Substitutions in a minibinder against a Thermotogota RNA 2',3'-cyclic phosphodiesterase

The starting design was a helical minibinder of 74 residues, with its first and third helices lying against the target, an RNA 2',3'-cyclic phosphodiesterase from Thermotogota. All structures and outcomes described here came from computation, and none was measured by experiment.

Target sequence: MRAFLALKISEEIESEALKASLELQQRQFEGSWVKSGNFHLTLLFLGERTPDEIQRLSGLLEKNLQFAPFALETDRLGFFKKGGKPTVCWLGIKKHGAFSALADELTRLLLPLQTDPIDSESAHITLGRLKKVPDQWHAFIRQIEIPSMIFTVRHVFLFKSVLTPQGPVYTCLGKYNKNEGA

Starting binder sequence: MALTAAEKLRRAYQIRREINAILYAGGDGLTDAQRRRLRRLRRRLRRLLRDIDEDDIDDEALDMYYFLYDRYFR

Backbone model:
């Protein structure tokens, strides 16, 4: 099964992310857009995993992951580029020491499963993966206003991902933080 | 035995972690040896990224690939 670890965001942030996504689409940005209910902050993409690997990962997190809840704050709209073209449009996340510490702890806990290191500087909330943009794309992204918003991190979530003709469907397989309960 | 796109991306993130550890430890006072090591690590990371076919990356992992590409090919 395909799986990933993520943080859930608030309904307010999802509403504003969706609004910004629709504004970009109205301005002829074309791509694969994140649907309502699917917005999240990815910590780690696990790829294809066996049920035994997922059970082992879940067990490690249940037994060992503990952290005090902390607040994250969104930043402005941004993008990644390749070859001078924007490839992903996203909502940024302001740096926070507690998030970096969580990323390092998860990297350490999951090392026996040969998982990738979690990179706290890549933190973002994807709006869409872009295929075609207008010539003025840079100016349009800067013109879109999105408020800075705060959400509380209480759990790390494990999701299963299944691709459908209507896009990905995410199923929660578990949530983890011994400090907050299952 | 050829590495998959996922394995190449994993190694690229491992190299990035090593780069960041050197930058963090050295602050603004890097030695010449540290600067040479950073140049080697950045070249290896760029080679890995160029060798990845993005069509072989799962959609959920594409953002992680584009993050590195944007950062190291500017």
């Amino acid at each position: 099964m395909r799986a990933f670890l993520a943080l859930k965001i608030s309904e307010e942030i999802e509403s504003e992310a969706l609004k910004a996504s629709l504004e970009l689409q109205q301005r002829q940005f074309e791509g694969s857009w994140v649907k309502s209910g699917n917005f999240h902050l990815t910590l780690l993409f696990l790829g294809e995993r066996t049920p035994d690997e997922i059970q082992r990962l879940s067990g490690l997190l249940e037994k060992n992951l503990q952290f005090a809840p902390f607040a994250l704050e969104t930043d402005r709209l941004g993008f990644f580029k390749k070859g001078g073209k924007p490839t992903v449009c996203w909502l940024g996340i302001k740096k926070h020491g507690a998030f970096s510490a969580l990323a390092d702890e998860l990297t350490r806990l999951l090392l026996p499963l040969q998982t990738d290191p979690i990179d706290s500087e890549s933190a973002h909330i994807t709006l869409g993966r872009l295929k075609k943009v207008p010539d003025q794309w840079h100016a349009f992204i800067r013109q879109i206003e999105i408020p800075s918003m705060i959400f509380t991190v209480r759990h790390v979530f494990l999701f299963k991902s299944v691709l459908t003709p209507q896009g990905p469907v995410y199923t929660c397989l578990g949530k983890y933080n011994k400090n907050e309960g299952a | 035995m050829a590495l998959t796109a996922a394995e190449k991306l994993r190694r690229a993130y491992q190299i990035r972690r090593e780069i960041n550890a050197i930058l963090y430890a050295g602050g603004d006072g890097l030695t010449d040896a540290q600067r040479r090591r950073l140049r080697r690590l950045r070249r290896r990371l760029r080679r890995l990224l160029r060798d990845i076919d993005e069509d072989d990356i799962d959609d959920e992992a594409l953002d992680m690939y584009y993050f590195l590409y944007d950062r190291y090919f500017r």

Helix 3 supplied most of the interface. Near its start, binder Glu60 and Ala61 lay against target Phe45, while binder Asp63 hydrogen-bonded to target His124 and Thr126 and paired with Arg129. Further along, binder Tyr66, Phe67, Tyr69 and Asp70 covered the target strand running from Phe80 to Lys82. Helix 1 lay along the target's largely acidic stretch from Asp116 to Glu121. The starting design served as the first lead.

1. F67H replaced a binder phenylalanine that rested against target Phe80, Glu121 and Ser122. For this variant, the interface was predicted to bind far worse, and no reliable placement on the target emerged. Histidine is smaller and more polar, so it may have been a poor partner for Phe80, although without a pose this remained conjecture. The starting design stayed the lead.

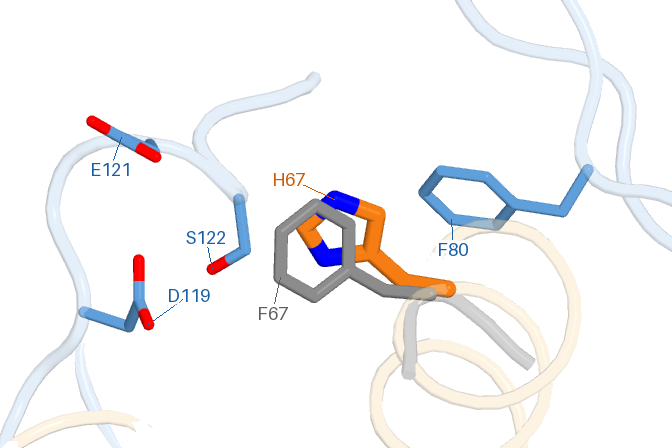
F67H laid onto the earlier design's pose near target Phe80, Asp119, Glu121 and Ser122, with the old side chain in gray, the new one in orange and target residues in blue. Throughout, dashed lines are the polar contacts of just the one model drawn; some don't hold up in repeat predictions, and the text doesn't count them.

2. E60M changed a glutamate at the start of helix 3 that formed a salt bridge with target Arg2, hydrogen-bonded to Ser161 and touched Phe45. Introducing it increased the predicted affinity. Met60 gave up the polar interactions and settled against target Phe4, Phe45 and Tyr170, while binder Met64 reached target Ser122. A flexible, nonpolar side chain probably suited this aromatic cluster better than a carboxylate, which is costly to strip of water. This candidate became the current lead.

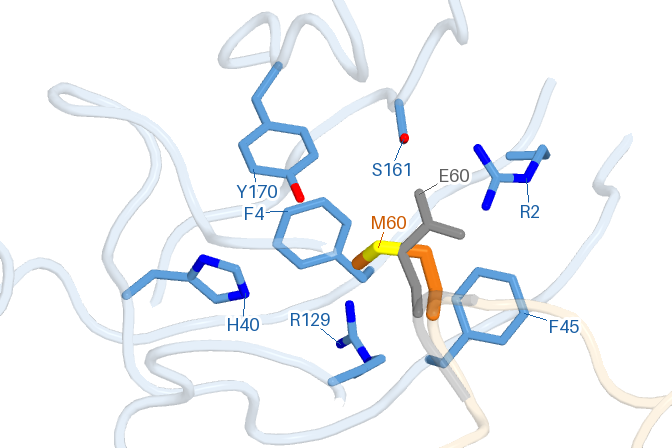
E60M among target Arg2, Phe4, His40, Phe45, Arg129, Ser161 and Tyr170.

3. Q14R altered a helix 1 glutamine that touched target Pro117. The complex was expected to form about as readily as with the current lead. Arg14 kept the proline contact and added a hydrogen bond to the backbone of target Thr115, but binder Arg71 lost its salt bridge to target Glu121. The gain and loss may have offset each other, and the substitution was not kept.

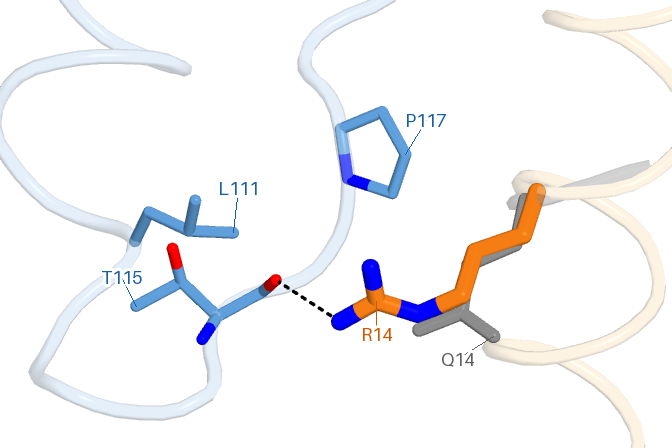
Q14R beside target Leu111, Thr115 and Pro117.

4. A6D+M60E combined a change at binder Ala6, which had no persistent contact with the target, with a reversal of the methionine lying against target Phe4, Phe45 and Tyr170. The modelled interface bound worse. Asp6 made no lasting contact either, and Glu60 recovered the Ser161 hydrogen bond but left Phe4 and Tyr170. Binder Asp58 also came against target Arg2. Given candidate 2, losing the methionine was the likelier cause, though a contribution from Asp6 could not be excluded. Both were dropped.

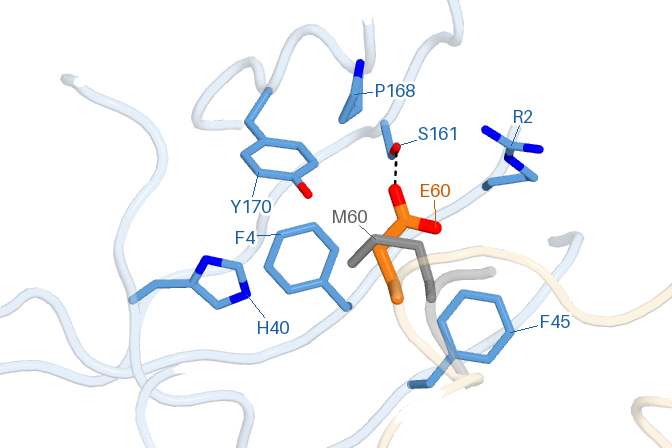
M60E among target Arg2, Phe4, His40, Phe45, Ser161, Pro168 and Tyr170.

5. Y65L removed a helix 3 tyrosine that hydrogen-bonded to target Lys82. This left the predicted affinity essentially unchanged. Leu65 had no stable contact with the target, but binder Phe73 now touched Lys82 and binder Asp70 gained a backbone hydrogen bond with target Lys81, while some packing elsewhere was lost. The tyrosine's hydrogen bond thus seemed dispensable. The lead retained Tyr65.

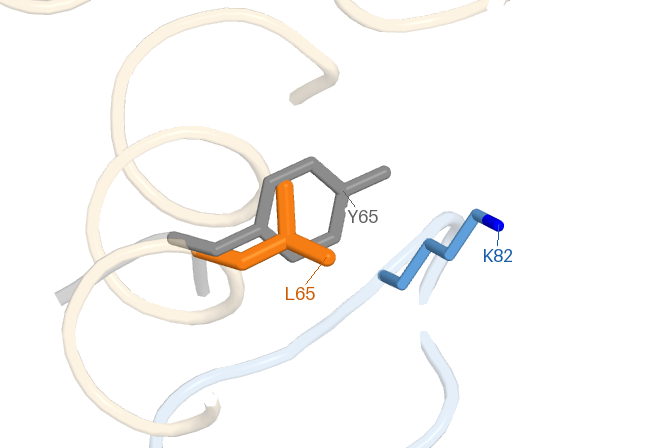
Y65L next to target Lys82.

6. Y13H+R16H changed helix 1 where Tyr13 lay against target Pro117 and Asp119 and Arg16 formed salt bridges with Asp119 and Glu121. With both substitutions, the complex was predicted to form about as readily. His13 preserved the tyrosine's contacts, while His16 and binder Asn20 hydrogen-bonded to target Glu121. A few helix 3 contacts lapsed, including that of Met60 with target Tyr170. Neutral hydrogen bonds may have stood in for the salt bridges, which often contribute little when exposed to water. Neither change was adopted.

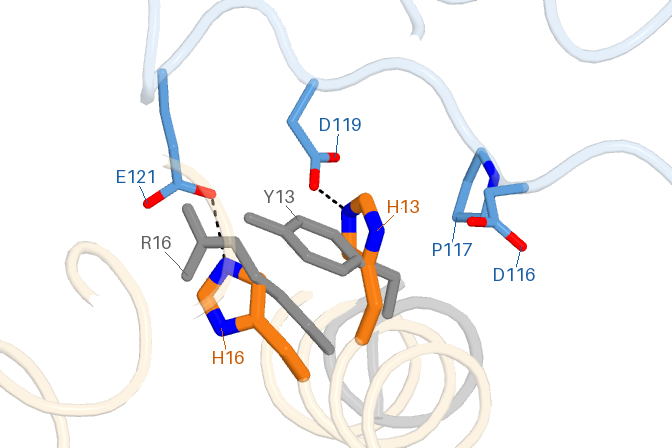
Y13H+R16H facing target Asp116, Pro117, Asp119 and Glu121.

7. F67D put a carboxylate in place of the ring that contacted target Phe80, Glu121 and Ser122. For this variant, the computed interface bound worse. Asp67 still touched Phe80 and hydrogen-bonded to Ser122, but lost contact with Glu121, as did binder Arg16. The short, charged side chain presumably covered Phe80 poorly and was unwelcome near the target's acidic residues. Phe67 stayed.

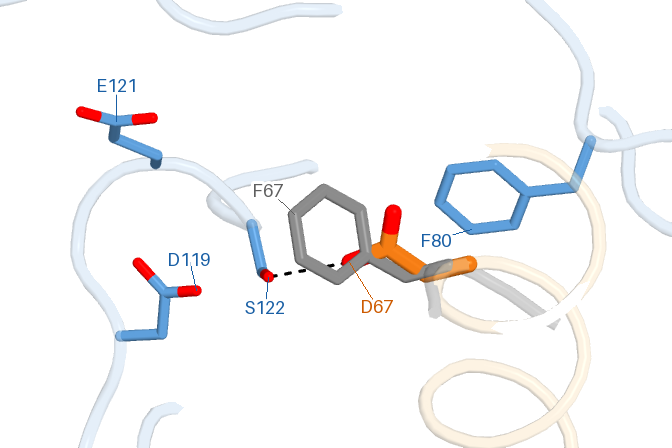
F67D near target Phe80, Asp119, Glu121 and Ser122.

8. Y24R+Y69W changed Tyr24 in helix 1, which had no regular contact with the target, and Tyr69 in helix 3, which lay against target Lys82. Introducing the pair raised the predicted affinity. Arg24 likewise made no steady contact, and Trp69 remained against Lys82. Binder Asp70 gained a backbone-to-backbone hydrogen bond with target Lys81, while Met64 left target Ser122. The larger indole could have offered more surface to the lysine, or the arginine could have acted indirectly through charge or helix stability. Neither was tried alone, so the credit could not be divided. Both joined Met60 in the current lead.

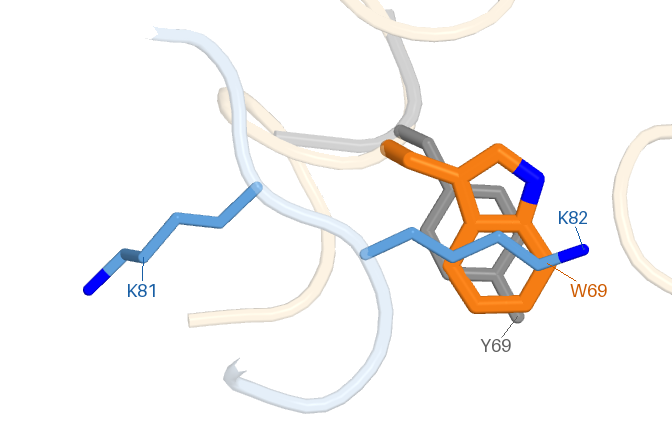
Y69W beside target Lys81 and Lys82.

9. F67Y added a hydroxyl to the ring lying against target Phe80, Glu121 and Ser122. The complex was expected to form less readily. Tyr67 held Phe80 and Ser122 but not Glu121, and binder Tyr13 lost contact with target Asp119. Aromatic character alone was apparently insufficient, perhaps because the site had little room for a polar tip. The lead was unchanged.

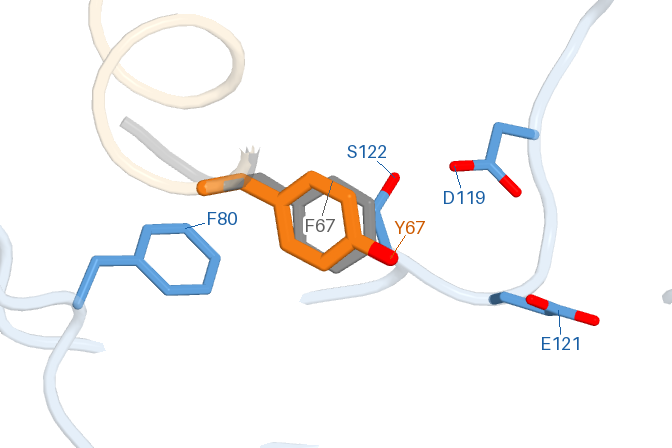
F67Y near target Phe80, Asp119, Glu121 and Ser122.

10. Y66F removed the hydroxyl from the neighbouring tyrosine, which nestled among target Phe80, Lys82, Thr87 and Val88. The modelled interface bound no differently. Phe66 kept the same partners, suggesting that the ring did the work here and the hydroxyl added little. The lead kept Tyr66.

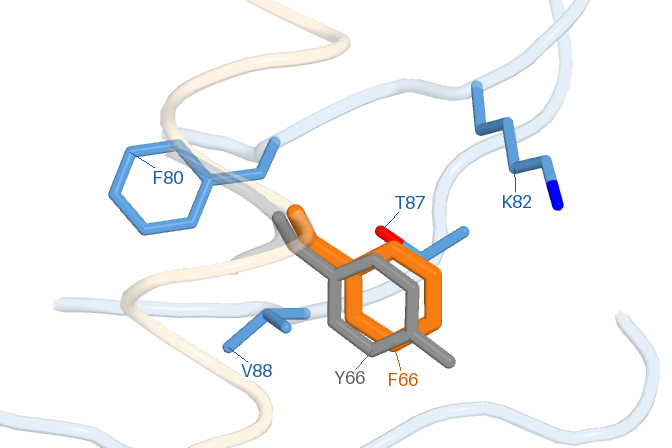
Y66F among target Phe80, Lys82, Thr87 and Val88.

11. R17H replaced a helix 1 arginine that, in the current lead, touched only target Pro117. The predicted affinity stayed about the same. His17 also lay against the proline, so this contact seemed to need neither the length nor the charge of arginine. The substitution was not carried forward.

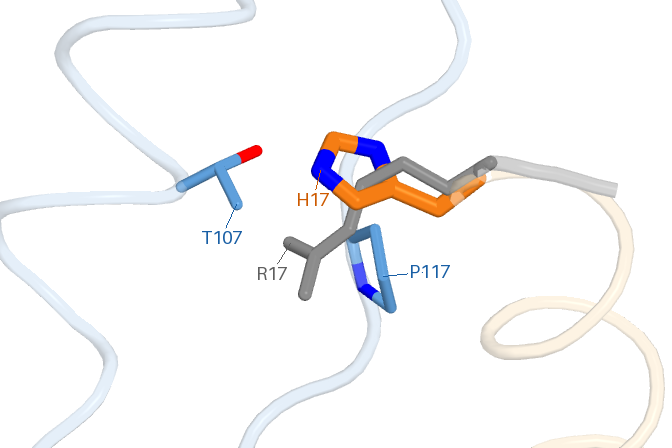
R17H near target Thr107 and Pro117.

12. Y13I exchanged the ring resting on target Pro117 and Asp119 for a branched aliphatic side chain. The complex was computed to form about as readily. Ile13 kept Pro117 and traded Asp119 for Asp116. Together with the histidine in candidate 6, this suggested a permissive position where several shapes could cover the proline. Tyr13 remained.

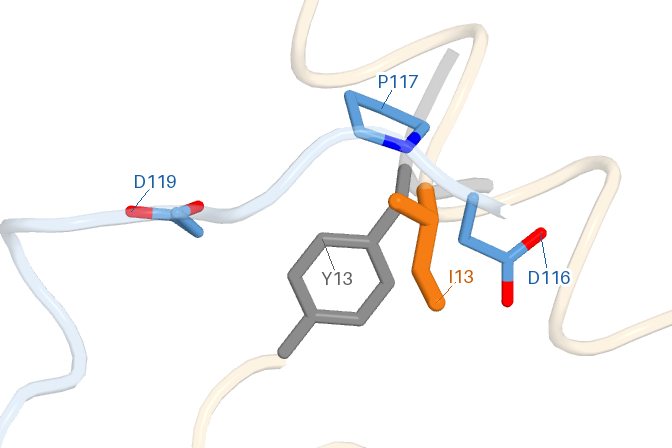
Y13I facing target Asp116, Pro117 and Asp119.

13. F67M put a flexible, nonpolar chain in place of the ring against target Phe80, Glu121 and Ser122. For this variant, the interface was predicted to bind worse. Met67 reached only Phe80, and helix 1 lost the salt bridges from Arg10 to target Asp116 and from Arg16 to Glu121. Hydrophobicity alone did not seem enough either. Taken with histidine, aspartate and tyrosine, the result implied a need for both the flat shape and the nonpolar character of phenylalanine, which was retained.

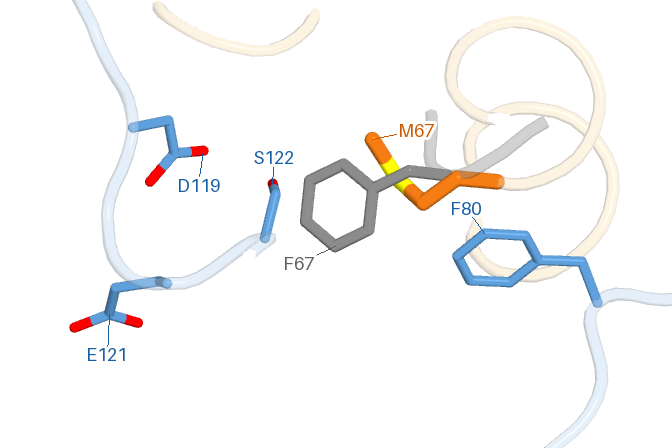
F67M near target Phe80, Asp119, Glu121 and Ser122.

14. Y65D placed an aspartate where the tyrosine had hydrogen-bonded to target Lys82. Introducing it sharply decreased the predicted affinity, and the binder could not be placed with confidence. The lost hydrogen bond was no explanation, since leucine had been tolerated without it. Aspartate favors helices poorly and would add charge to an already acidic segment, so it may have unsettled helix 3 itself. The lead kept Tyr65.

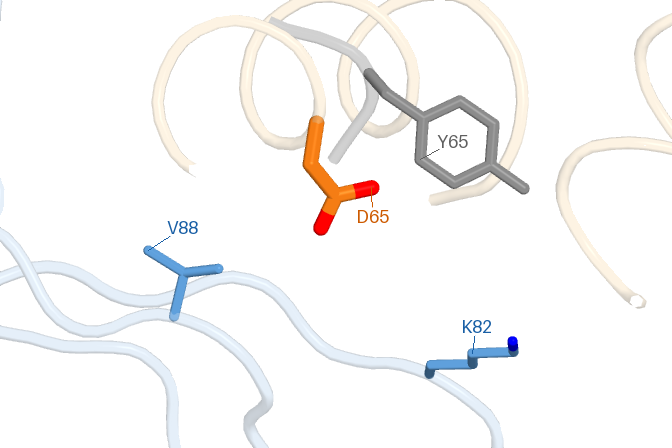
Y65D near target Lys82 and Val88.

15. A61I enlarged a helix 3 alanine that touched target Phe45. The complex was expected to form about as readily as before. Ile61 contacted the same phenylalanine and found no new partner, so the extra bulk apparently fitted without adding anything useful. It was not adopted.

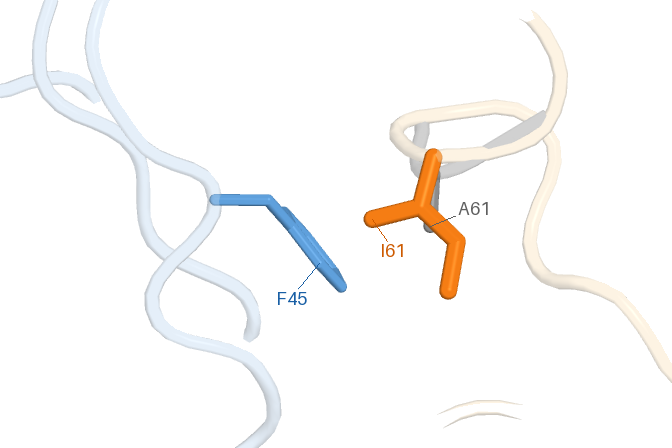
A61I against target Phe45.

The best design overall was candidate 8, carrying Y24R+E60M+Y69W. It was predicted to bind better than the starting design, with a confidently modelled interface.

Final binder sequence: MALTAAEKLRRAYQIRREINAILRAGGDGLTDAQRRRLRRLRRRLRRLLRDIDEDDIDDMALDMYYFLWDRYFR

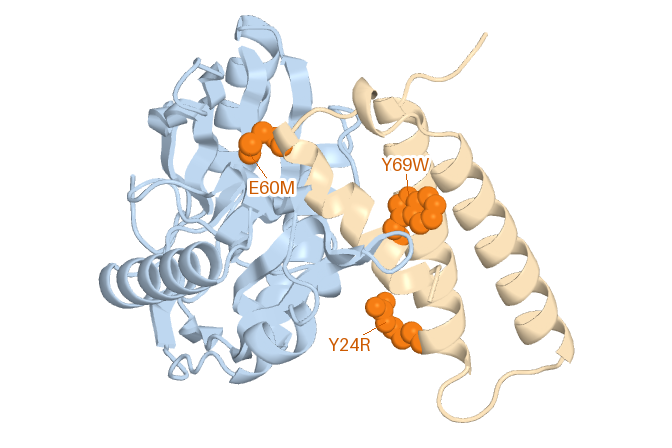
The whole final complex, with the target in pale blue, the binder in pale orange and the side chains that differ from the start as orange spheres.

The predictions favored a binder anchored through helix 3, with methionine rather than glutamate at position 60 against target Phe4, Phe45 and Tyr170, and phenylalanine at 67 against target Phe80. Position 66 accepted either tyrosine or phenylalanine. Tryptophan at 69, over target Lys82, was favored in combination with Arg24. Binder Asp63 kept its polar network with target His124, Thr126 and Arg129, but was never varied, so its importance remained untested. Binder positions 13, 14, 16, 17 and 61 tolerated the changes tried without predicted gain. The computed results argued against histidine, aspartate, tyrosine or methionine at 67, and against aspartate at 65, where tyrosine or leucine served equally well.